# Designing a minibinder for the ClpXP protease specificity-enhancing factor

How can a helical binder cover exposed hydrophobic side chains while accommodating the backbone groups and charges between them? That is the problem posed by this site on the ClpXP protease specificity-enhancing factor from Betaproteobacteria, where loops, a short helix and strands meet.

Target sequence: MDKKKPYLIKAIYDWCLNENTTPFLTVRLNGKSVVPIQFINEAEITLNISASATNGLSFNENDISFKARFNGIEEYLSIDYIEITAIFSKEDGDGLLFEVNTNNESSKQNSYKNSHLKVIK

Starting binder, 88 residues: MSKEDIEYLIKLLENMLSNAKELKENGSEKAQKHMMLNAQKFVLIYERIADKKEYKKIKKQLVEAEKDDDKFIELLKELIEYFESLLQ

Structure prediction before any mutation:
Amino acid sequence: MDKKKPYLIKAIYDWCLNENTTPFLTVRLNGKSVVPIQFINEAEITLNISASATNGLSFNENDISFKARFNGIEEYLSIDYIEITAIFSKEDGDGLLFEVNTNNESSKQNSYKNSHLKVIK
Amino acid sequence: MSKEDIEYLIKLLENMLSNAKELKENGSEKAQKHMMLNAQKFVLIYERIADKKEYKKIKKQLVEAEKDDDKFIELLKELIEYFESLLQ
């Protein structure tokens, strides 16, 4: 994992807070993040990590942890930084994209490319 | 499924049961984290080694039972007994 990635994610998150915008996180699930059971087989998820959508949000050494509501139930999440593909403002569409390691058959679906996002190598 | 696979699944379920009891007793966030980690490992491993219909049934039971502490604990006990019966 790029050691700068957690710092860059925190920077965009803080930028969203200062602008009163909604930080969104995209995650390509590959067995390192902990998500509600109903989501563990999905290839990619998008999460609202704003203060209003989360409880106990914490930027840890290897993950972002928080609780959020799904279908009326508060659920625990732990998102490993290595699986984060983007952080961006919902309202502005601006933020950062991250390359993640793919070392098996390509999930040949063209991933959404948000044209407002800058790719971080 | 091999005997070693079944034994490992039972171990994951036993850990989940312990975590779930602690969570119900005192609301421990650490217990909740460990419970969910063990549940994820169980589901991912079971998906690879189980019959497709059996996997879907058990995953659906876990998703539904997760909403209620008592139902989840009871389901975990039933699953442990089920997998133990496969070791005979």

The structures and binding changes here all come from computational assessment of each variant's interface, and none is measured.

At the start, binder helix 2 lies across target Val34, Ile37, Ile40 and Tyr76. Helix 3 touches target Ile37 and Gln38, and both helices hydrogen-bond to target Asn41. Every mutation is in the binder, and each design is compared with its parent, the best design so far.

## Design 1

Problem: What does A39K, in helix 2, do to predicted binding?

Solution: Predicted binding is essentially unchanged, so the parent stays. Binder Ala39 only grazes target Ile37, whereas lysine rests against it, presumably through its hydrocarbon stem. Neither this contact nor a few gained elsewhere brings a clear benefit.

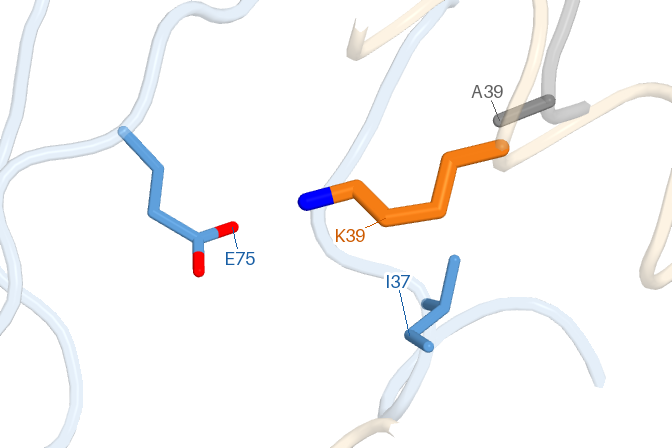
A39K beside target Ile37 and Glu75, with the old side chain gray, the new one orange and target residues blue. Throughout, dashed lines are the polar contacts of just the one model drawn; the text goes by what most predictions agree on, which may be fewer bonds.

## Design 2

Problem: How does L37R, in helix 2, compare with the parent?

Solution: L37R is predicted to strengthen binding, and this design becomes the parent. Like leucine, arginine lies against target Val34, so its long stem seems an adequate hydrophobic partner. The gains appear elsewhere: binder Ala39 and Leu62 settle against target Ile37, and binder Gln40 hydrogen-bonds to the backbone of target Gly31. Better overall seating may explain the result.

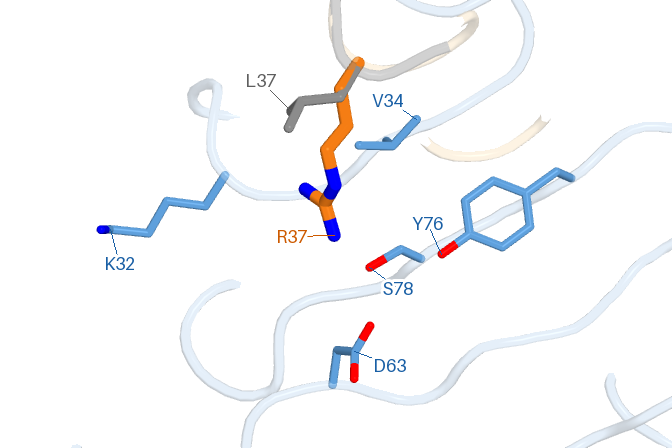
L37R with target Lys32, Val34, Asp63 and Tyr76.

## Design 3

Problem: What follows from M36L in helix 2?

Solution: The design is predicted to bind worse and is set aside. Leucine keeps methionine's contact with target Tyr76 and adds target Val34, but binder Gln32 loses its hydrogen bond to target Lys67. In this pose, the branched side chain may disturb neighboring contacts.

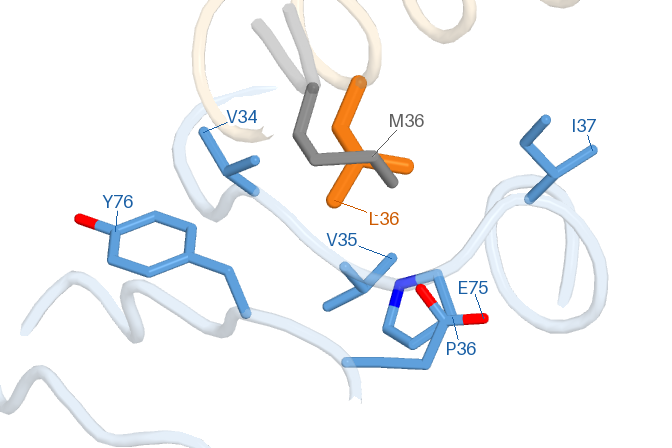
M36L with target Val34, Ile37 and Tyr76.

## Design 4

Problem: How does helix 2 respond to M36K, R37L and Q40E together?

Solution: Predicted binding is greatly reduced, and the parent stays. No reliable pose emerges. In the parent, binder Met36 touches target Tyr76, binder Arg37 touches target Val34, and binder Gln40 hydrogen-bonds to the backbone of target Gly31 and Ser33. Glutamate lacks glutamine's hydrogen-bond donor, and lysine brings charge to a hydrophobic contact, but no single mutation can be blamed.

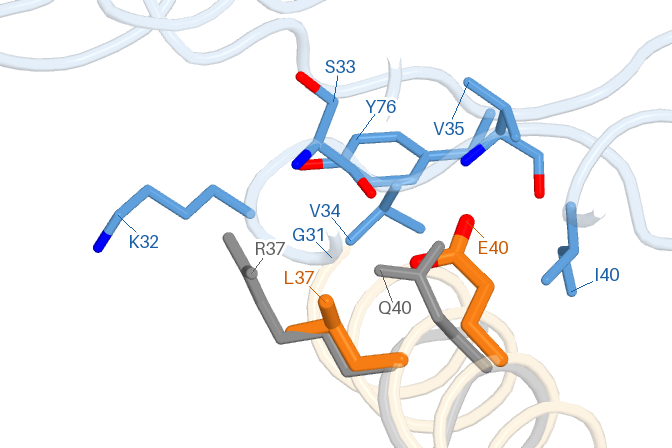
Q40E and R37L laid onto the parent's pose, with target Gly31, Ser33, Val34 and Ile40.

## Design 5

Problem: What is the effect of R37S in helix 2?

Solution: R37S is expected to hurt and is not kept. Serine scarcely reaches target Val34, which both arginine and leucine cover. The position appears to need enough hydrocarbon to span that gap.

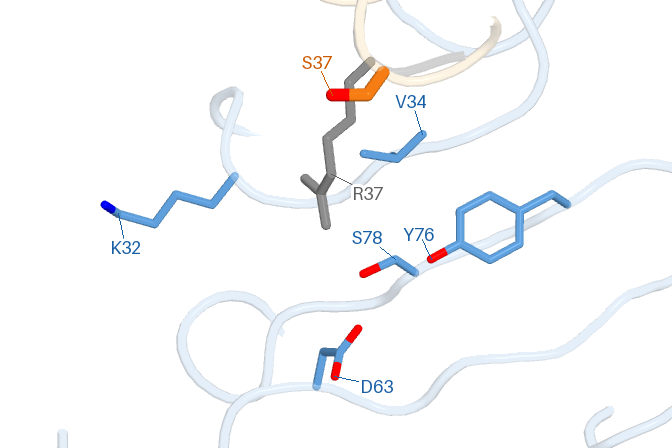
R37S with target Lys32, Val34 and Tyr76.

## Design 6

Problem: How does K67N, in the loop after helix 3, fare?

Solution: It is predicted to weaken binding, so lysine stays. Both side chains touch target Ile73, leaving the result unexplained by contacts. Removing a positive charge near target Glu75 is one possible cost.

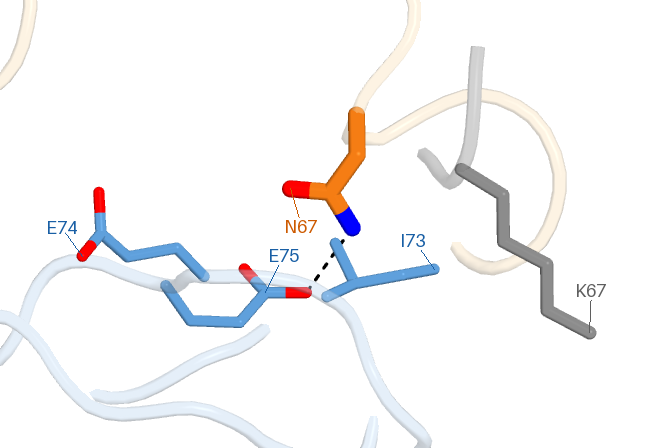
K67N with target Ile73, Glu74 and Glu75.

## Design 7

Problem: What happens with L44R in helix 2?

Solution: The design is predicted to bind far worse and is dropped. Leucine's packing against target Ile40 gives way to a hydrogen bond with that residue's backbone. Binder Lys33 gains a salt bridge to target Asp63, while binder Glu29 and Gln32 lose hold of target Lys67. The new polar contacts apparently cannot replace leucine's fit.

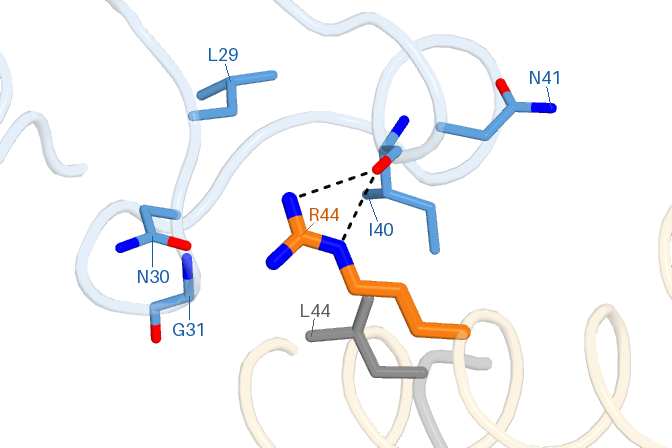
L44R with target Leu29, Gly31 and Ile40.

## Design 8

Problem: What does L44M do at the same position?

Solution: Predicted binding is reduced, and leucine stays. Methionine lies against target Gly31 instead of Ile40. Because it is also nonpolar, the result suggests that leucine's compact, branched shape matters along with its hydrophobicity.

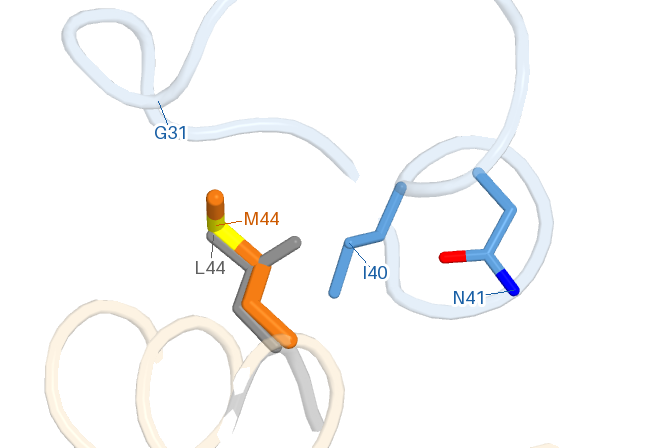
L44M with target Gly31, Ile40 and Asn41.

## Design 9

Problem: How does Y55M, in helix 3, affect the design?

Solution: Y55M is expected to hurt, so the parent stays. Tyrosine hydrogen-bonds to target Asn41, whereas methionine has no hydroxyl and makes no lasting target contact. That loss probably outweighs a new contact between binder Lys59 and target Gln38.

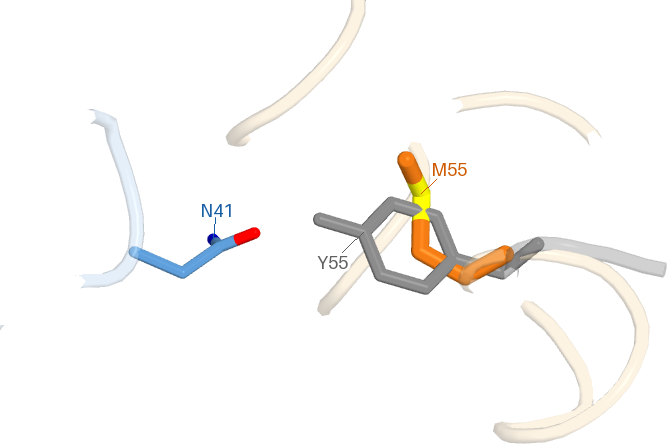
Y55M beside target Asn41.

## Design 10

Problem: What comes of combining L23Y in helix 1, K41R in helix 2 and K67N in the loop?

Solution: The combination is predicted to weaken binding and is not kept. Binder positions 23 and 41 have no persistent target contact before or after, and position 67 still touches target Ile73. Binder Glu66 gains hydrogen bonds to the backbone of target Ile37 and Gln38, yet no net benefit follows. K67N is unfavorable alone and may contribute here.

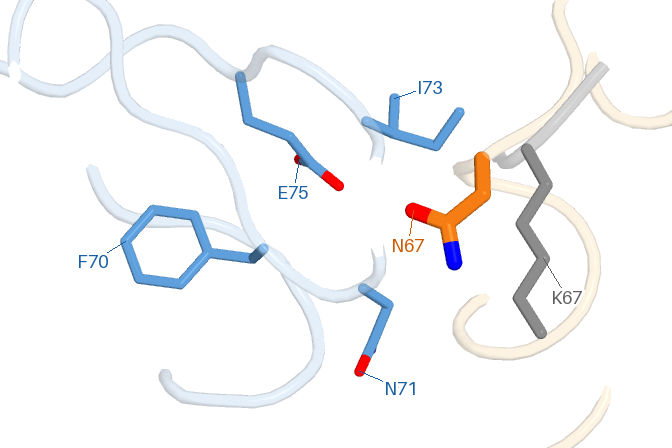
K67N with target Phe70, Asn71, Ile73 and Glu75.

## Design 11

Problem: What does L62A, in helix 3, do?

Solution: Predicted binding is sharply reduced, and the parent stays. Binder Leu62 rests against target Ile37, but with alanine the complex has no dependable pose. Trimming the side chain may remove both cover for that isoleucine and support between the binder's helices.

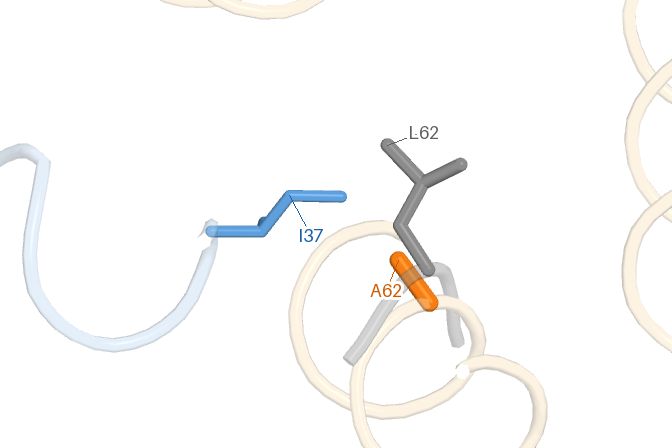
L62A laid onto the parent's pose, beside target Ile37.

## Design 12

Problem: How do M36L and Q40V in helix 2 fare together with E66I in helix 3?

Solution: Predicted binding is improved, and all three carry forward in the new parent. The pose shifts. Binder position 36 moves from target Tyr76 to Val34. Binder Val40 keeps glutamine's contact with target Ile40 but gives up its backbone hydrogen bonds. Binder Ile66 only brushes target Ile37, but it removes a negative charge near target Glu75.

Binder Lys41, Val43 and Leu44 gain contacts with target Gly31, Ile37 and Leu29, respectively, while binder Glu29 and Gln32 let go of target Lys67. Closer hydrophobic fit and less repulsion are plausible causes, though no one mutation earns the credit. M36L is unfavorable alone, so its context seems to matter.

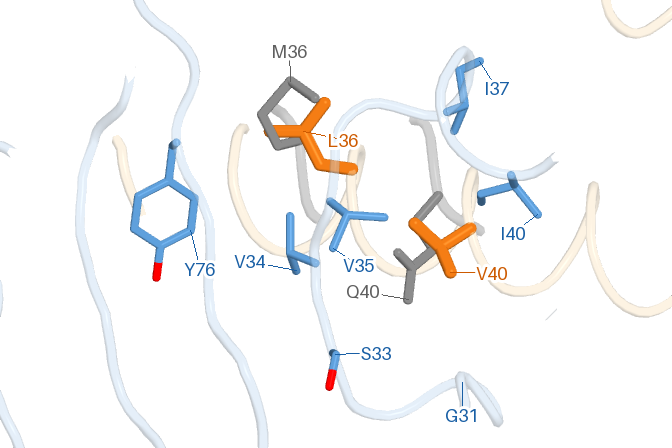
Q40V and M36L with target Val34, Ile37, Ile40 and Tyr76.

## Design 13

Problem: What does K41R, in helix 2, do on its own in this parent?

Solution: It is expected to help, and the design becomes the parent. Arginine keeps lysine's contact with target Gly31 and adds a hydrogen bond to its backbone, which glycine leaves accessible. Binder Lys33 also forms a salt bridge with target Asp63. In design 10 this arginine has no steady partner, so the shifted pose probably makes it useful.

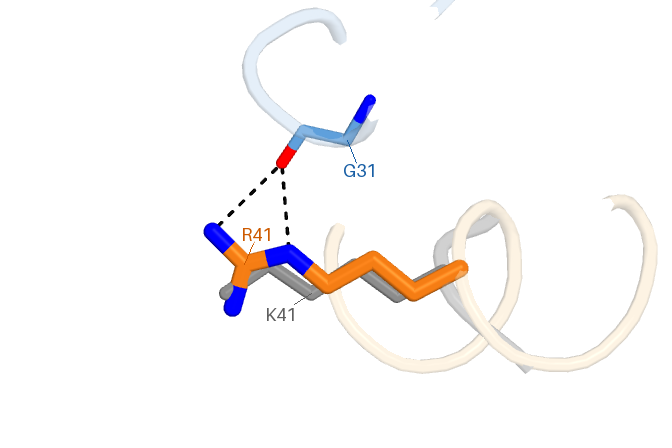
K41R beside target Gly31.

## Design 14

Problem: What is the effect of E14K in helix 1?

Solution: Predicted binding is about the same, and the parent stays. Neither side chain engages the target, which likely explains why reversing the charge matters so little.

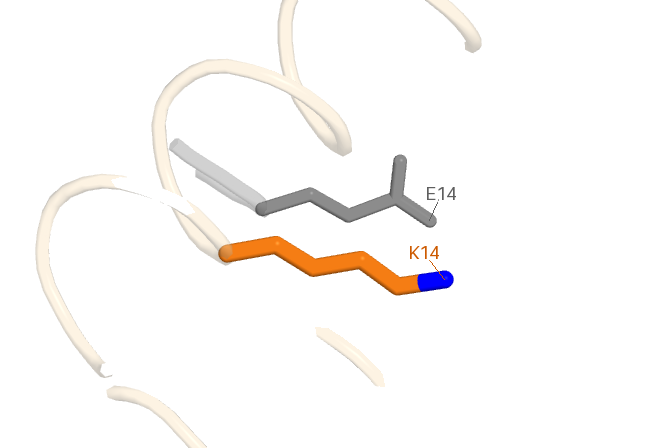
E14K, with no target residue close enough to be drawn.

## Design 15

Problem: How does L44A, in helix 2, compare with the parent?

Solution: It is predicted to bind much worse and is set aside. Binder Leu44 now nestles against target Leu29 and Asn30, and alanine yields no trustworthy pose. A methyl group is presumably too small to fill that space.

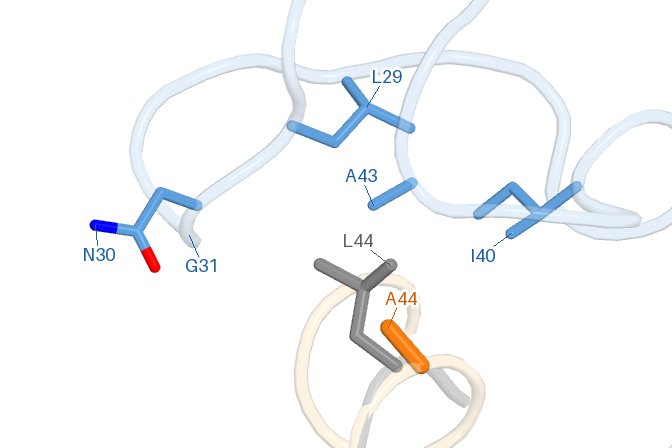
L44A laid onto the parent's pose, with target Leu29, Asn30 and Ile40.

## Design 16

Problem: What follows from R41Y, L44K and I45A together in helix 2?

Solution: The trio is predicted to weaken binding severely, and the parent stays. The placement of the binder becomes uncertain. The mutations replace binder Arg41, which bonds to target Gly31, and binder Leu44, which meets target Leu29 and Asn30. Binder Ile45 has no steady target contact. L44K is a likely contributor, given the other results at that position, but it is not isolated.

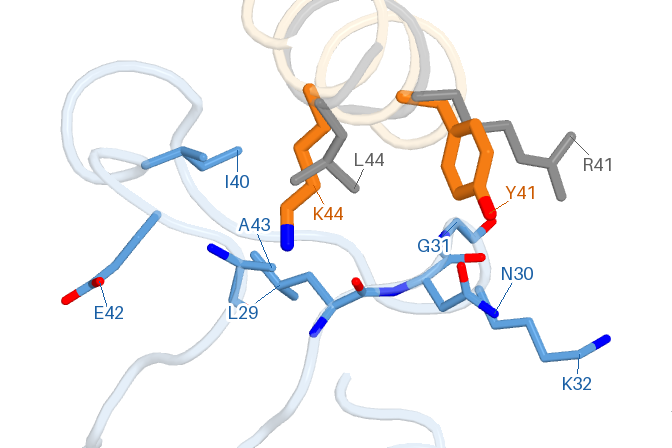
R41Y and L44K laid onto the parent's pose, with target Leu29, Asn30 and Gly31.

## Design 17

Problem: What does R41Y do alone?

Solution: Predicted binding is reduced, so arginine stays. Tyrosine lies against target Asn30 and Gly31 but lacks the backbone hydrogen bond, which ring packing apparently cannot replace. The drop is smaller than in design 16, suggesting that the other mutations there add to the cost.

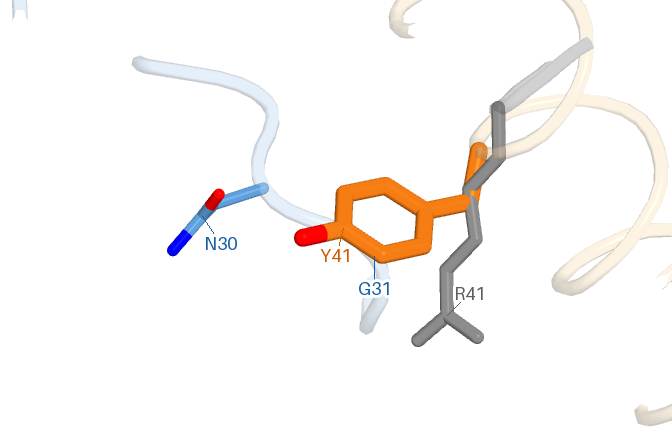
R41Y with target Asn30 and Gly31.

## Design 18

Problem: How does L36F, in helix 2, fare?

Solution: L36F is expected to hurt badly and is not kept. Binder Leu36 fits against target Val34, whereas phenylalanine leaves the complex without a convincing pose. Its rigid ring may be too bulky for the space.

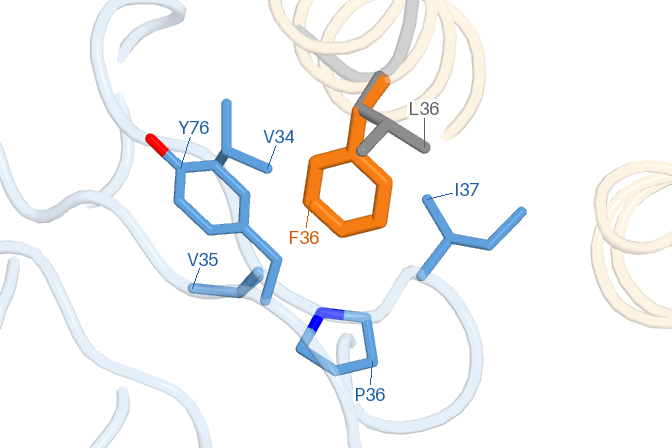
L36F laid onto the parent's pose, with target Val34, Pro36, Ile37 and Tyr76.

## The final design

Design 13 is the best overall, carrying M36L, L37R, Q40V, K41R and E66I. It is predicted to bind far better than the start, with a confidently modelled interface.

Final sequence: MSKEDIEYLIKLLENMLSNAKELKENGSEKAQKHMLRNAVRFVLIYERIADKKEYKKIKKQLVEAIKDDDKFIELLKELIEYFESLLQ

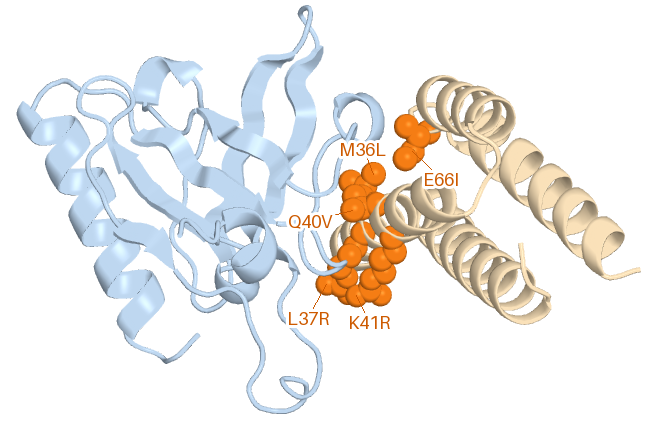
The final complex, with the target pale blue, the binder pale orange and side chains that differ from the start as orange spheres.

## What this target wants

The predictions favor closely fitting aliphatic side chains along binder helix 2: Leu36 against target Val34, Val40 and Val43 against target Ile40, and Leu44 against target Leu29 and Asn30. Binder Val43 and Val63 cover target Ile37. Every replacement of binder Leu44 is unfavorable.

Around this core, they favor long, positively charged side chains. Binder Arg37 lies along target Lys32 and Val34, while binder Arg41 and Lys59 hydrogen-bond to the backbone of target Gly31 and Ile40, respectively. Binder Lys33 and Lys67 form salt bridges with target Asp63 and Glu75.

The predictions disfavor shrinking binder positions 37, 44 or 62, placing aromatic rings at 36 or 41, putting charge at 44, and using asparagine at 67. Binder Tyr55 and Leu62 matter in the earlier pose and are worth keeping, although neither is among the final target contacts. Extra contacts alone do not ensure better predicted binding, and each side chain has to suit the pose its neighbors create.